# Fitting a nanobody to an acidic and aromatic surface

This site on a Bacteroidota gamma-glutamylcyclotransferase AIG2-like domain-containing protein mixes aromatic rings with carboxylates. The rings favor burial, while the carboxylates are costly to strip of water, and a binder has to accommodate both at close quarters. Every structure and binding outcome here is a computational prediction, not a measurement.

Target sequence: MQTSHLFVYGSLLSGFQSQAYEYIRKYFRLLGEATVNGTMYDMGEFPVVVPQKTGRVVRGELYQIINENEFSFAMAQLDDYEGLYPEEGEAVYYEREAVDVSFNNETLTAWVYWYNRDVSEKRIVESGDMREYLKGNKA

Starting nanobody: DVQLQASGGGSVQAGGSLRLSCVASQNISRFLSLGWYRQVPGSQRERVALIYKDIIYYAGSVEGRFTISRDNAKNSIYLQMNNLKPEDSAVYYCRAQGGEAYWGQGTQVTVSS

Predicted starting complex, target first:
Amino acid sequence: MQTSHLFVYGSLLSGFQSQAYEYIRKYFRLLGEATVNGTMYDMGEFPVVVPQKTGRVVRGELYQIINENEFSFAMAQLDDYEGLYPEEGEAVYYEREAVDVSFNNETLTAWVYWYNRDVSEKRIVESGDMREYLKGNKA
Amino acid sequence: DVQLQASGGGSVQAGGSLRLSCVASQNISRFLSLGWYRQVPGSQRERVALIYKDIIYYAGSVEGRFTISRDNAKNSIYLQMNNLKPEDSAVYYCRAQGGEAYWGQGTQVTVSS
């Protein structure tokens, strides 16, 4: 399954002004808010999202590549930011998968970065929204 | 298993500076977040500064005065504390988290007026 859409829900959201977001803005156009089936967990300092089907959704932003010819290059940079190319001794915490997301009452396929480690002892973030998490869960 | 060793605390007069260091037993690039917390007796620990991926956060009471940094080559996390105030007196703890979280044992900072 091939797509040039990207769904983000965490540090890459437009409101965080990360260096990685400046890169997203260069290569991708924001389509709007969207949701994906998944579960958000509170790690204490930050939330993570896993593809567990618990009846919950995660809220985020949907992006489309501006120039299709640049998609592979743009995603390689995001993969590096998310740590998918570890150096020796570095842990890998994320993997990406193309999955269905909901946008404007339609289903679209988009790339999502999933947390890939154990969450069995963590609390669920019921809102599924990192922006709400940060407002209500400041440490 | 990861061990964190915090140091650099001490006594200083108000307006002074201290630099805290935290040395990890493993490569700190393996963690999603690195941070400094502080605690006074009878209170919960409060987050002072955090590095999460490429985002840095400071508590409002220390913003502009404290600077968190890291040196991956030395497996070290630092907290530069300038213009210290008596209300900054606390035990300071470093923290590192990937999946699990690890804490240092703490270093006492005492600021006299």

At the start, the binder's Leu32, Ser33, Tyr52 and Gln97 gather around target Phe46, while its Tyr37, Arg47, Leu50 and Arg95 engage target Glu45. CDR1 reaches target Glu90, and CDR2 meets target Phe16, Tyr81 and Glu82. Each variant is made from the incumbent, the best design so far, and judged against it. Edited residues always belong to the binder.

## 1. Lysine 53 to proline, isoleucine 55 to methionine

Together these edits bring a large predicted loss. Lys53 lies against target Tyr81 and Tyr94 and pairs with Glu82, while Ile55 contacts target Ser11 and Phe16. The variant cannot be placed reliably. Proline removes a charge and constrains the backbone, but its effect cannot be separated from methionine's.

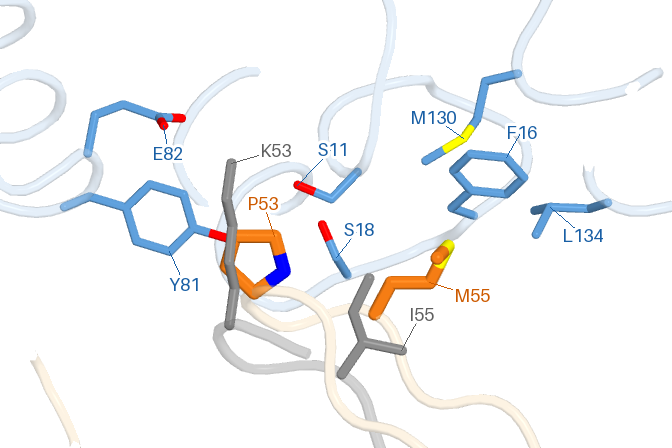
Lysine 53 to proline and isoleucine 55 to methionine, with old side chains gray, new ones orange, and target residues, including Phe16, Tyr81 and Glu82, blue. In every panel, a dashed line is a polar contact in that particular model; the text follows the consensus of the predictions, so the two can differ.

## 2. Tyrosine 52 to leucine, tyrosine 57 to tryptophan

This variant is predicted to bind worse. Leu52 still meets target Phe46, but Trp57 finds no lasting partner where tyrosine grazes target Ala139. Binder Ser29 also loses its hydrogen bond to target Glu90. Either edit could be responsible.

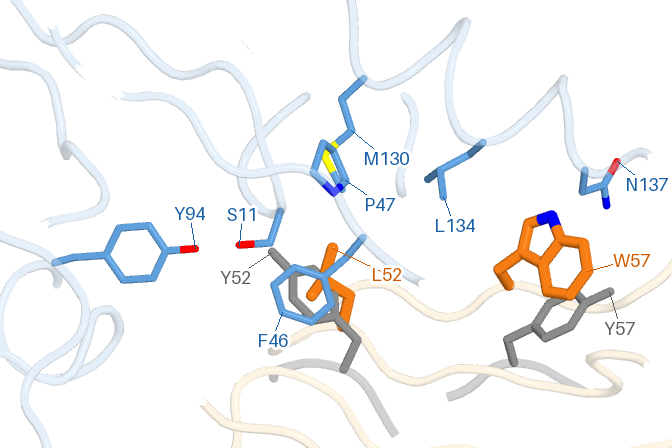
Tyrosine 52 to leucine and tyrosine 57 to tryptophan, near target Phe46, Met130 and Leu134.

## 3. Leucine 32 to lysine

Predicted binding is sharply reduced. Leu32 sits among target Phe46, Tyr93 and Tyr94, and with lysine no dependable binding geometry emerges. Putting a charge among those rings probably carries a desolvation cost.

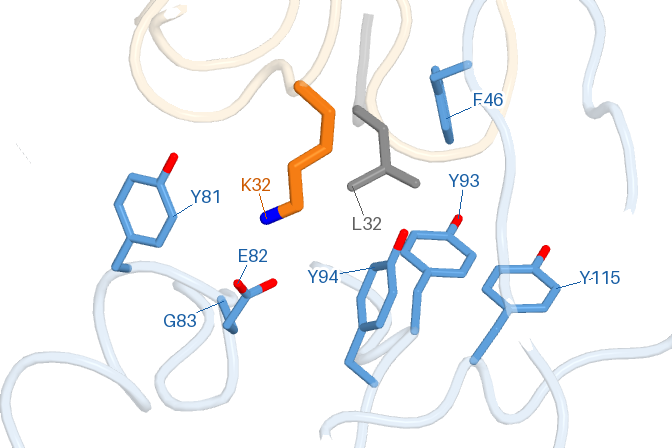
Leucine 32 to lysine, with target Phe46, Tyr93 and Tyr94.

## 4. Arginine 30 to histidine

Predicted binding is essentially unchanged, so arginine stays. Histidine keeps the contact with target Glu90 and adds Gly89. The hydrogen bond to target Tyr93 comes from the binder's backbone and survives, which may explain the tolerance.

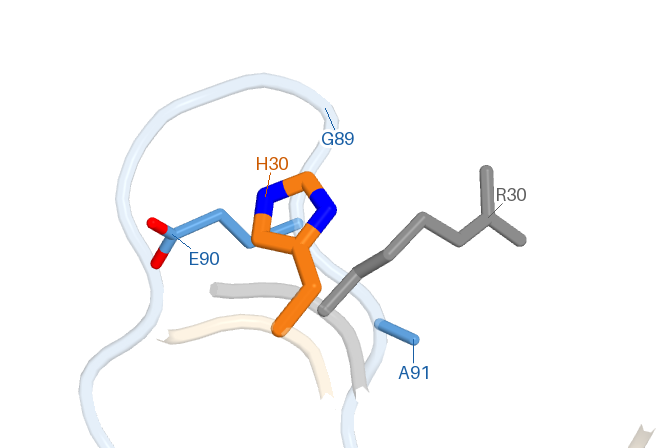
Arginine 30 to histidine, beside target Gly89, Glu90 and Ala91.

## 5. Leucine 32 to phenylalanine, glutamine 97 to tryptophan

The double edit is expected to make a much weaker binder. Both original residues touch target Phe46, and Gln97 also hydrogen-bonds to the backbone of target Met43. The variant's placement is uncertain, so crowding by either larger ring is only a guess.

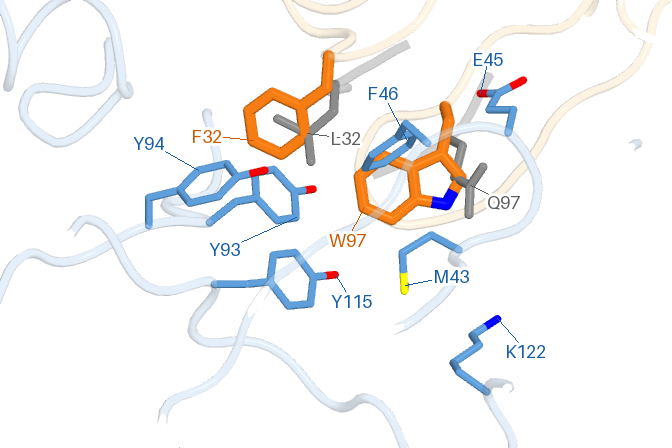
Leucine 32 to phenylalanine and glutamine 97 to tryptophan, around target Met43, Phe46 and Tyr93.

## 6. Serine 29 to arginine

Arginine gives a predicted gain and is carried forward. Serine offers target Glu90 a hydrogen bond, whereas arginine lies along that glutamate and forms a salt bridge. Its reach and positive charge appear to suit this acidic loop.

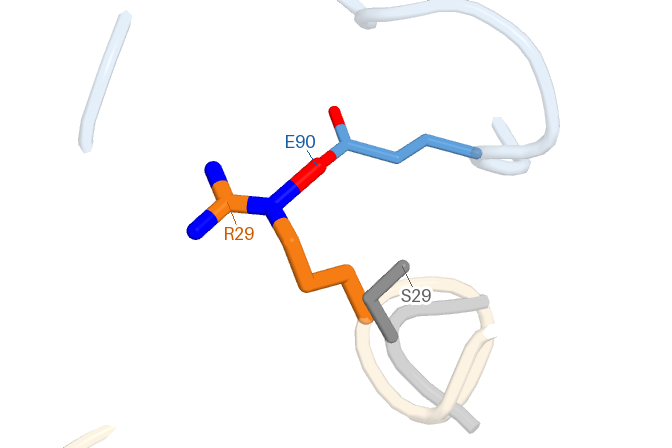
Serine 29 to arginine, facing target Glu90.

## 7. Leucine 32 to lysine, alongside Arg29

On the new incumbent, this edit is predicted to diminish binding. Lys32 forms a salt bridge with target Glu82 and a hydrogen bond to Tyr94, but leaves Tyr93. Some contacts appear elsewhere, yet binder Arg30 loses its bond to target Tyr93, and binder Lys53 slips off target Tyr94. The new polar interactions apparently do not repay the disturbed packing.

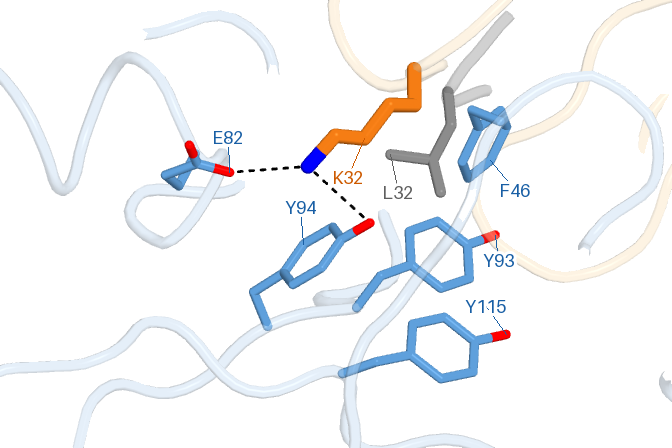
Leucine 32 to lysine, among target Phe46, Glu82, Tyr93 and Tyr94.

## 8. Tyrosine 57 to histidine

The edit leaves predicted binding about level and is not kept. In this incumbent Tyr57 rests against target Lys138, whereas histidine makes no persistent contact. That interaction seems to be worth little.

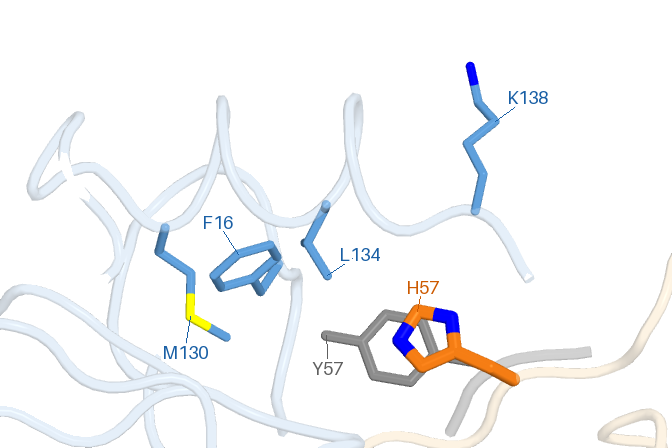
Tyrosine 57 to histidine, near target Leu134 and Lys138.

## 9. Aspartate 54 to glycine

The glycine variant is expected to be a weaker binder. Asp54 hydrogen-bonds to the target backbone at Gln19 and Ala20, and both touches and bonds to target Tyr81. Glycine keeps none of this, and a new backbone bond from binder Lys53 to target Tyr81 seems insufficient compensation.

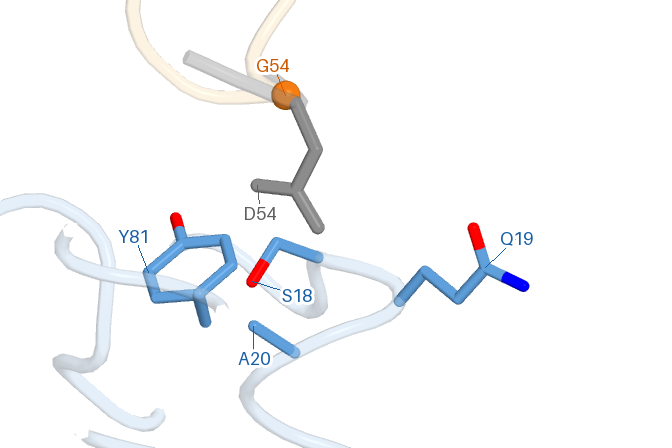
Aspartate 54 to glycine, with target Gln19, Ala20 and Tyr81.

## 10. Tyrosine 52 to asparagine

The result is a predicted loss. Tyr52 now spans target Phe46 and Met130, while asparagine reaches only Phe46. A small amide is probably a poor cover for this nonpolar patch, even though binder Arg29 gains a salt bridge to target Glu87.

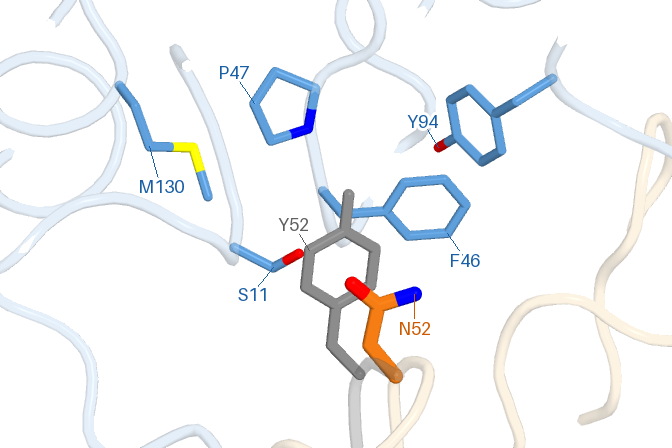
Tyrosine 52 to asparagine, beside target Phe46, Pro47 and Met130.

## 11. Lysine 53 to asparagine

Predicted binding is reduced. Asn53 hydrogen-bonds to target Ser11, giving up target Tyr81, Tyr94 and the Glu82 salt bridge. Binder Arg29 also lets go of target Glu90, and binder Asp54 loses its bond to target Tyr81. Lysine likely fits because its methylenes lie against the rings while its amine reaches the acid.

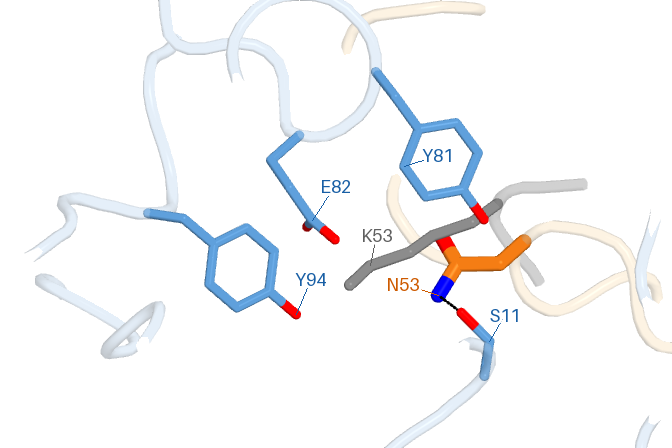
Lysine 53 to asparagine, with target Ser11, Tyr81, Glu82 and Tyr94.

## 12. Asparagine 27 to arginine

This edit is predicted to boost binding, and the variant becomes the incumbent. Asparagine only skims the target loop from Glu88 to Glu90, but arginine forms salt bridges with Glu87 and Glu90. These seem to outweigh losing binder Arg30's backbone bond to target Tyr93 and binder Arg95's packing against target Glu45.

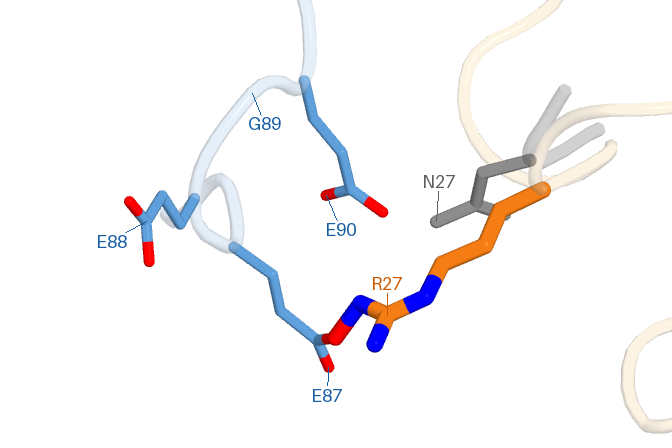
Asparagine 27 to arginine, along the target loop from Glu87 to Glu90.

## 13. Tyrosine 52 to methionine

With methionine the nanobody is predicted to bind worse. The side chain still touches target Phe46 and Met130, so the contacts do not explain the result. A rigid, flat ring may simply fit better, which would also agree with the leucine and asparagine variants.

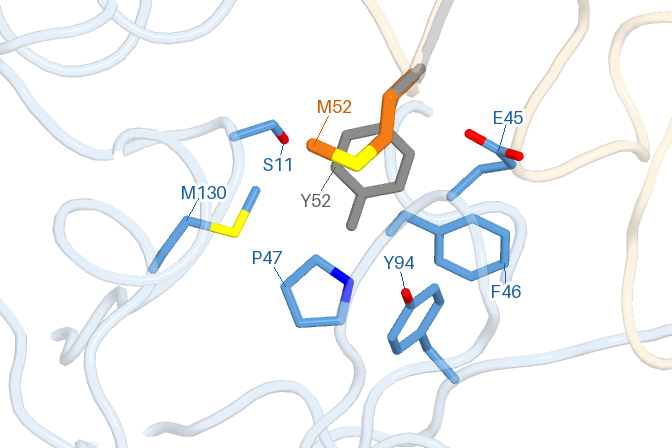
Tyrosine 52 to methionine, near target Phe46 and Met130.

## 14. Serine 33 to glutamate, isoleucine 55 to valine

The predicted loss is large. Glu33 keeps serine's contact with target Phe46 but also presses against target Glu45, bringing like charges together. Val55 holds target Ser11 and loses Phe16. Repulsion and reduced packing are both plausible, and neither is tested alone.

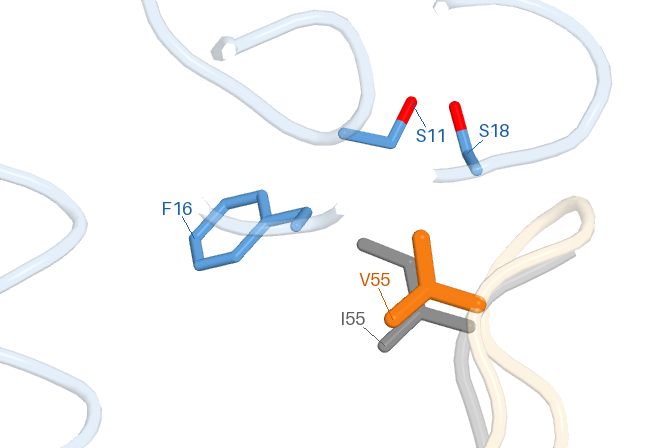
Isoleucine 55 to valine, with target Ser11, Phe16 and Ser18.

## 15. Arginine 29 to leucine

Leucine is predicted to diminish binding. Arg29 lies against target Glu87 and Glu90 and pairs with the latter, while leucine engages nothing consistently. A short hydrocarbon presumably has little to offer these carboxylates.

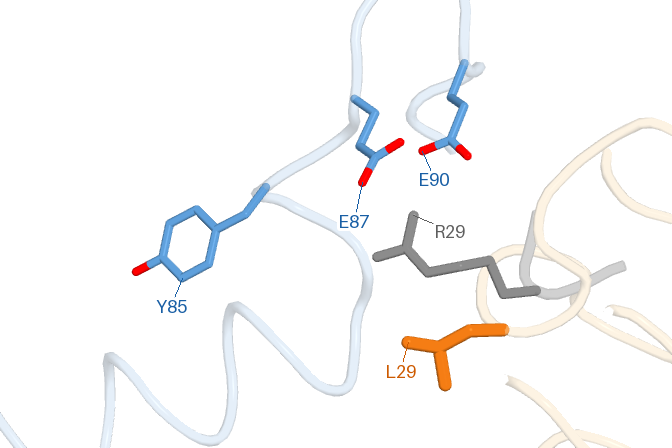
Arginine 29 to leucine, beside target Tyr85, Glu87 and Glu90.

## 16. Arginine 29 to methionine

This variant is also expected to be a weaker binder. Methionine loses arginine's hold on the acidic loop, and binder Asp54's bond to target Tyr81 disappears. Since a long, flexible neutral chain is no substitute, charge is probably what counts here.

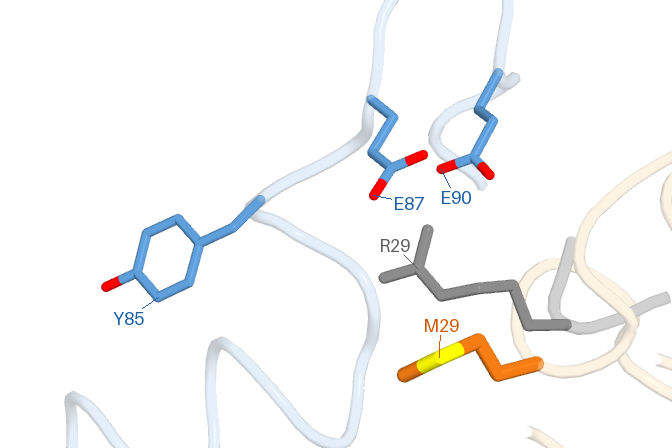
Arginine 29 to methionine, near target Tyr85, Glu87 and Glu90.

## 17. Leucine 32 to tyrosine

Tyrosine brings a predicted loss. It retains target Tyr93 and Tyr94 and bonds to the Glu82 backbone, but leaves Phe46. Packing is also lost between binder Lys53 and target Tyr94, and between binder Asp54 and target Tyr81. As with lysine, an added polar bond seems to come at the expense of fit.

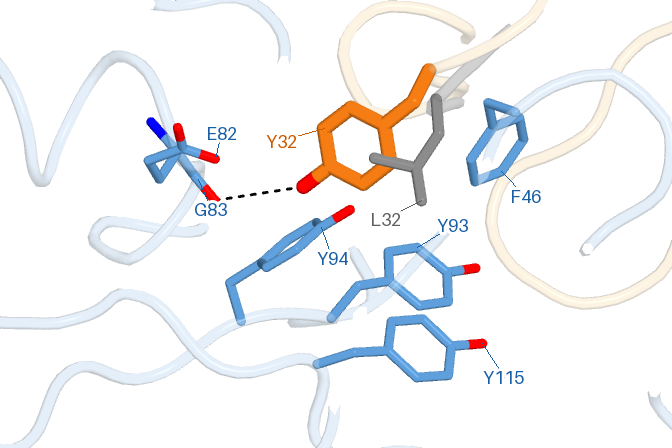
Leucine 32 to tyrosine, among target Phe46, Glu82, Tyr93 and Tyr94.

## 18. Isoleucine 55 to leucine, tyrosine 57 to phenylalanine

Predicted binding is improved, and both edits are kept. Leu55 preserves the contacts with target Ser11 and Phe16 and adds Ser18. Phe57 rests on target Leu134, as tyrosine does in the incumbent, while binder Arg27 loses its packing against target Glu87. Altered branching or a less polar ring could help, but the credit cannot be divided.

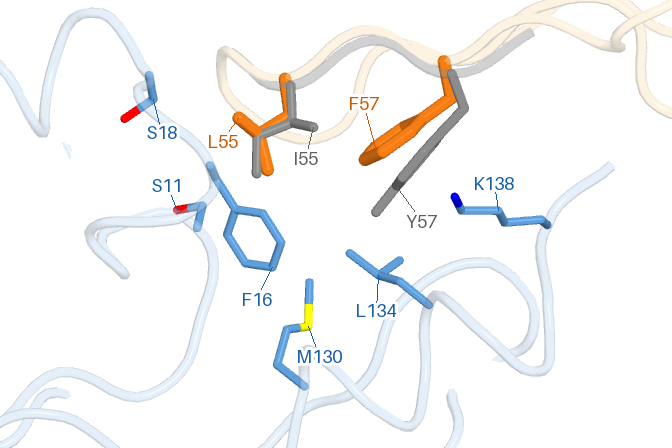
Isoleucine 55 to leucine and tyrosine 57 to phenylalanine, with target Phe16, Ser18 and Leu134.

## The resulting design

The best design combines Arg27, Arg29, Leu55 and Phe57. It is predicted to bind far better than the starting nanobody, and its interface is modelled with confidence.

Final sequence: DVQLQASGGGSVQAGGSLRLSCVASQRIRRFLSLGWYRQVPGSQRERVALIYKDLIFYAGSVEGRFTISRDNAKNSIYLQMNNLKPEDSAVYYCRAQGGEAYWGQGTQVTVSS

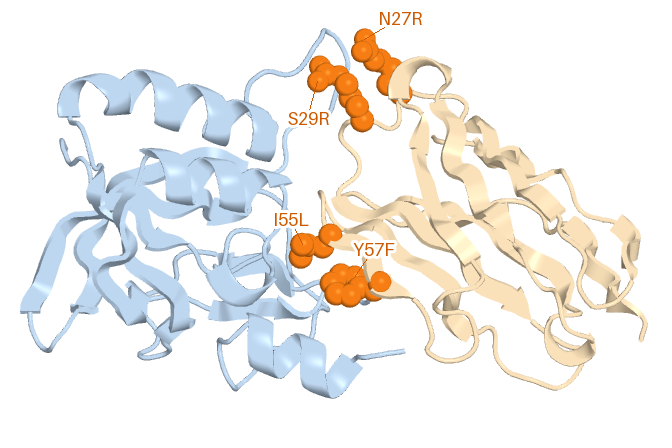
The whole final complex, with the target pale blue, the binder pale orange, and side chains that differ from the start as orange spheres.

## What this target wants

The predictions favor positive charge facing the target's acidic loop, with arginines at binder positions 27 and 29 pairing with target Glu87 and Glu90. Binder Arg30 ends up bridging target Asp80 and Glu90, although histidine is tolerated there in the starting design.

Around the target's rings, shape appears to matter more. The favored binder residues are a compact aliphatic leucine at 32, tyrosine at 52, and lysine at 53, which both packs and reaches target Glu82. Binder Asp54 supplies hydrogen bonds, and the nonpolar Leu55 and Phe57 are favored as a pair. Binder Tyr37 and Arg47 hold target Glu45, and binder Gln97 bonds to target Met43, though none is tested alone.

The predictions argue against nonpolar residues at binder position 29, charge or extra bulk at 32, removing the ring at 52, and shortening 53 or 54. More tentatively, they disfavor an acid beside target Glu45. An added salt bridge looks most useful where it leaves the packing around the aromatic rings intact.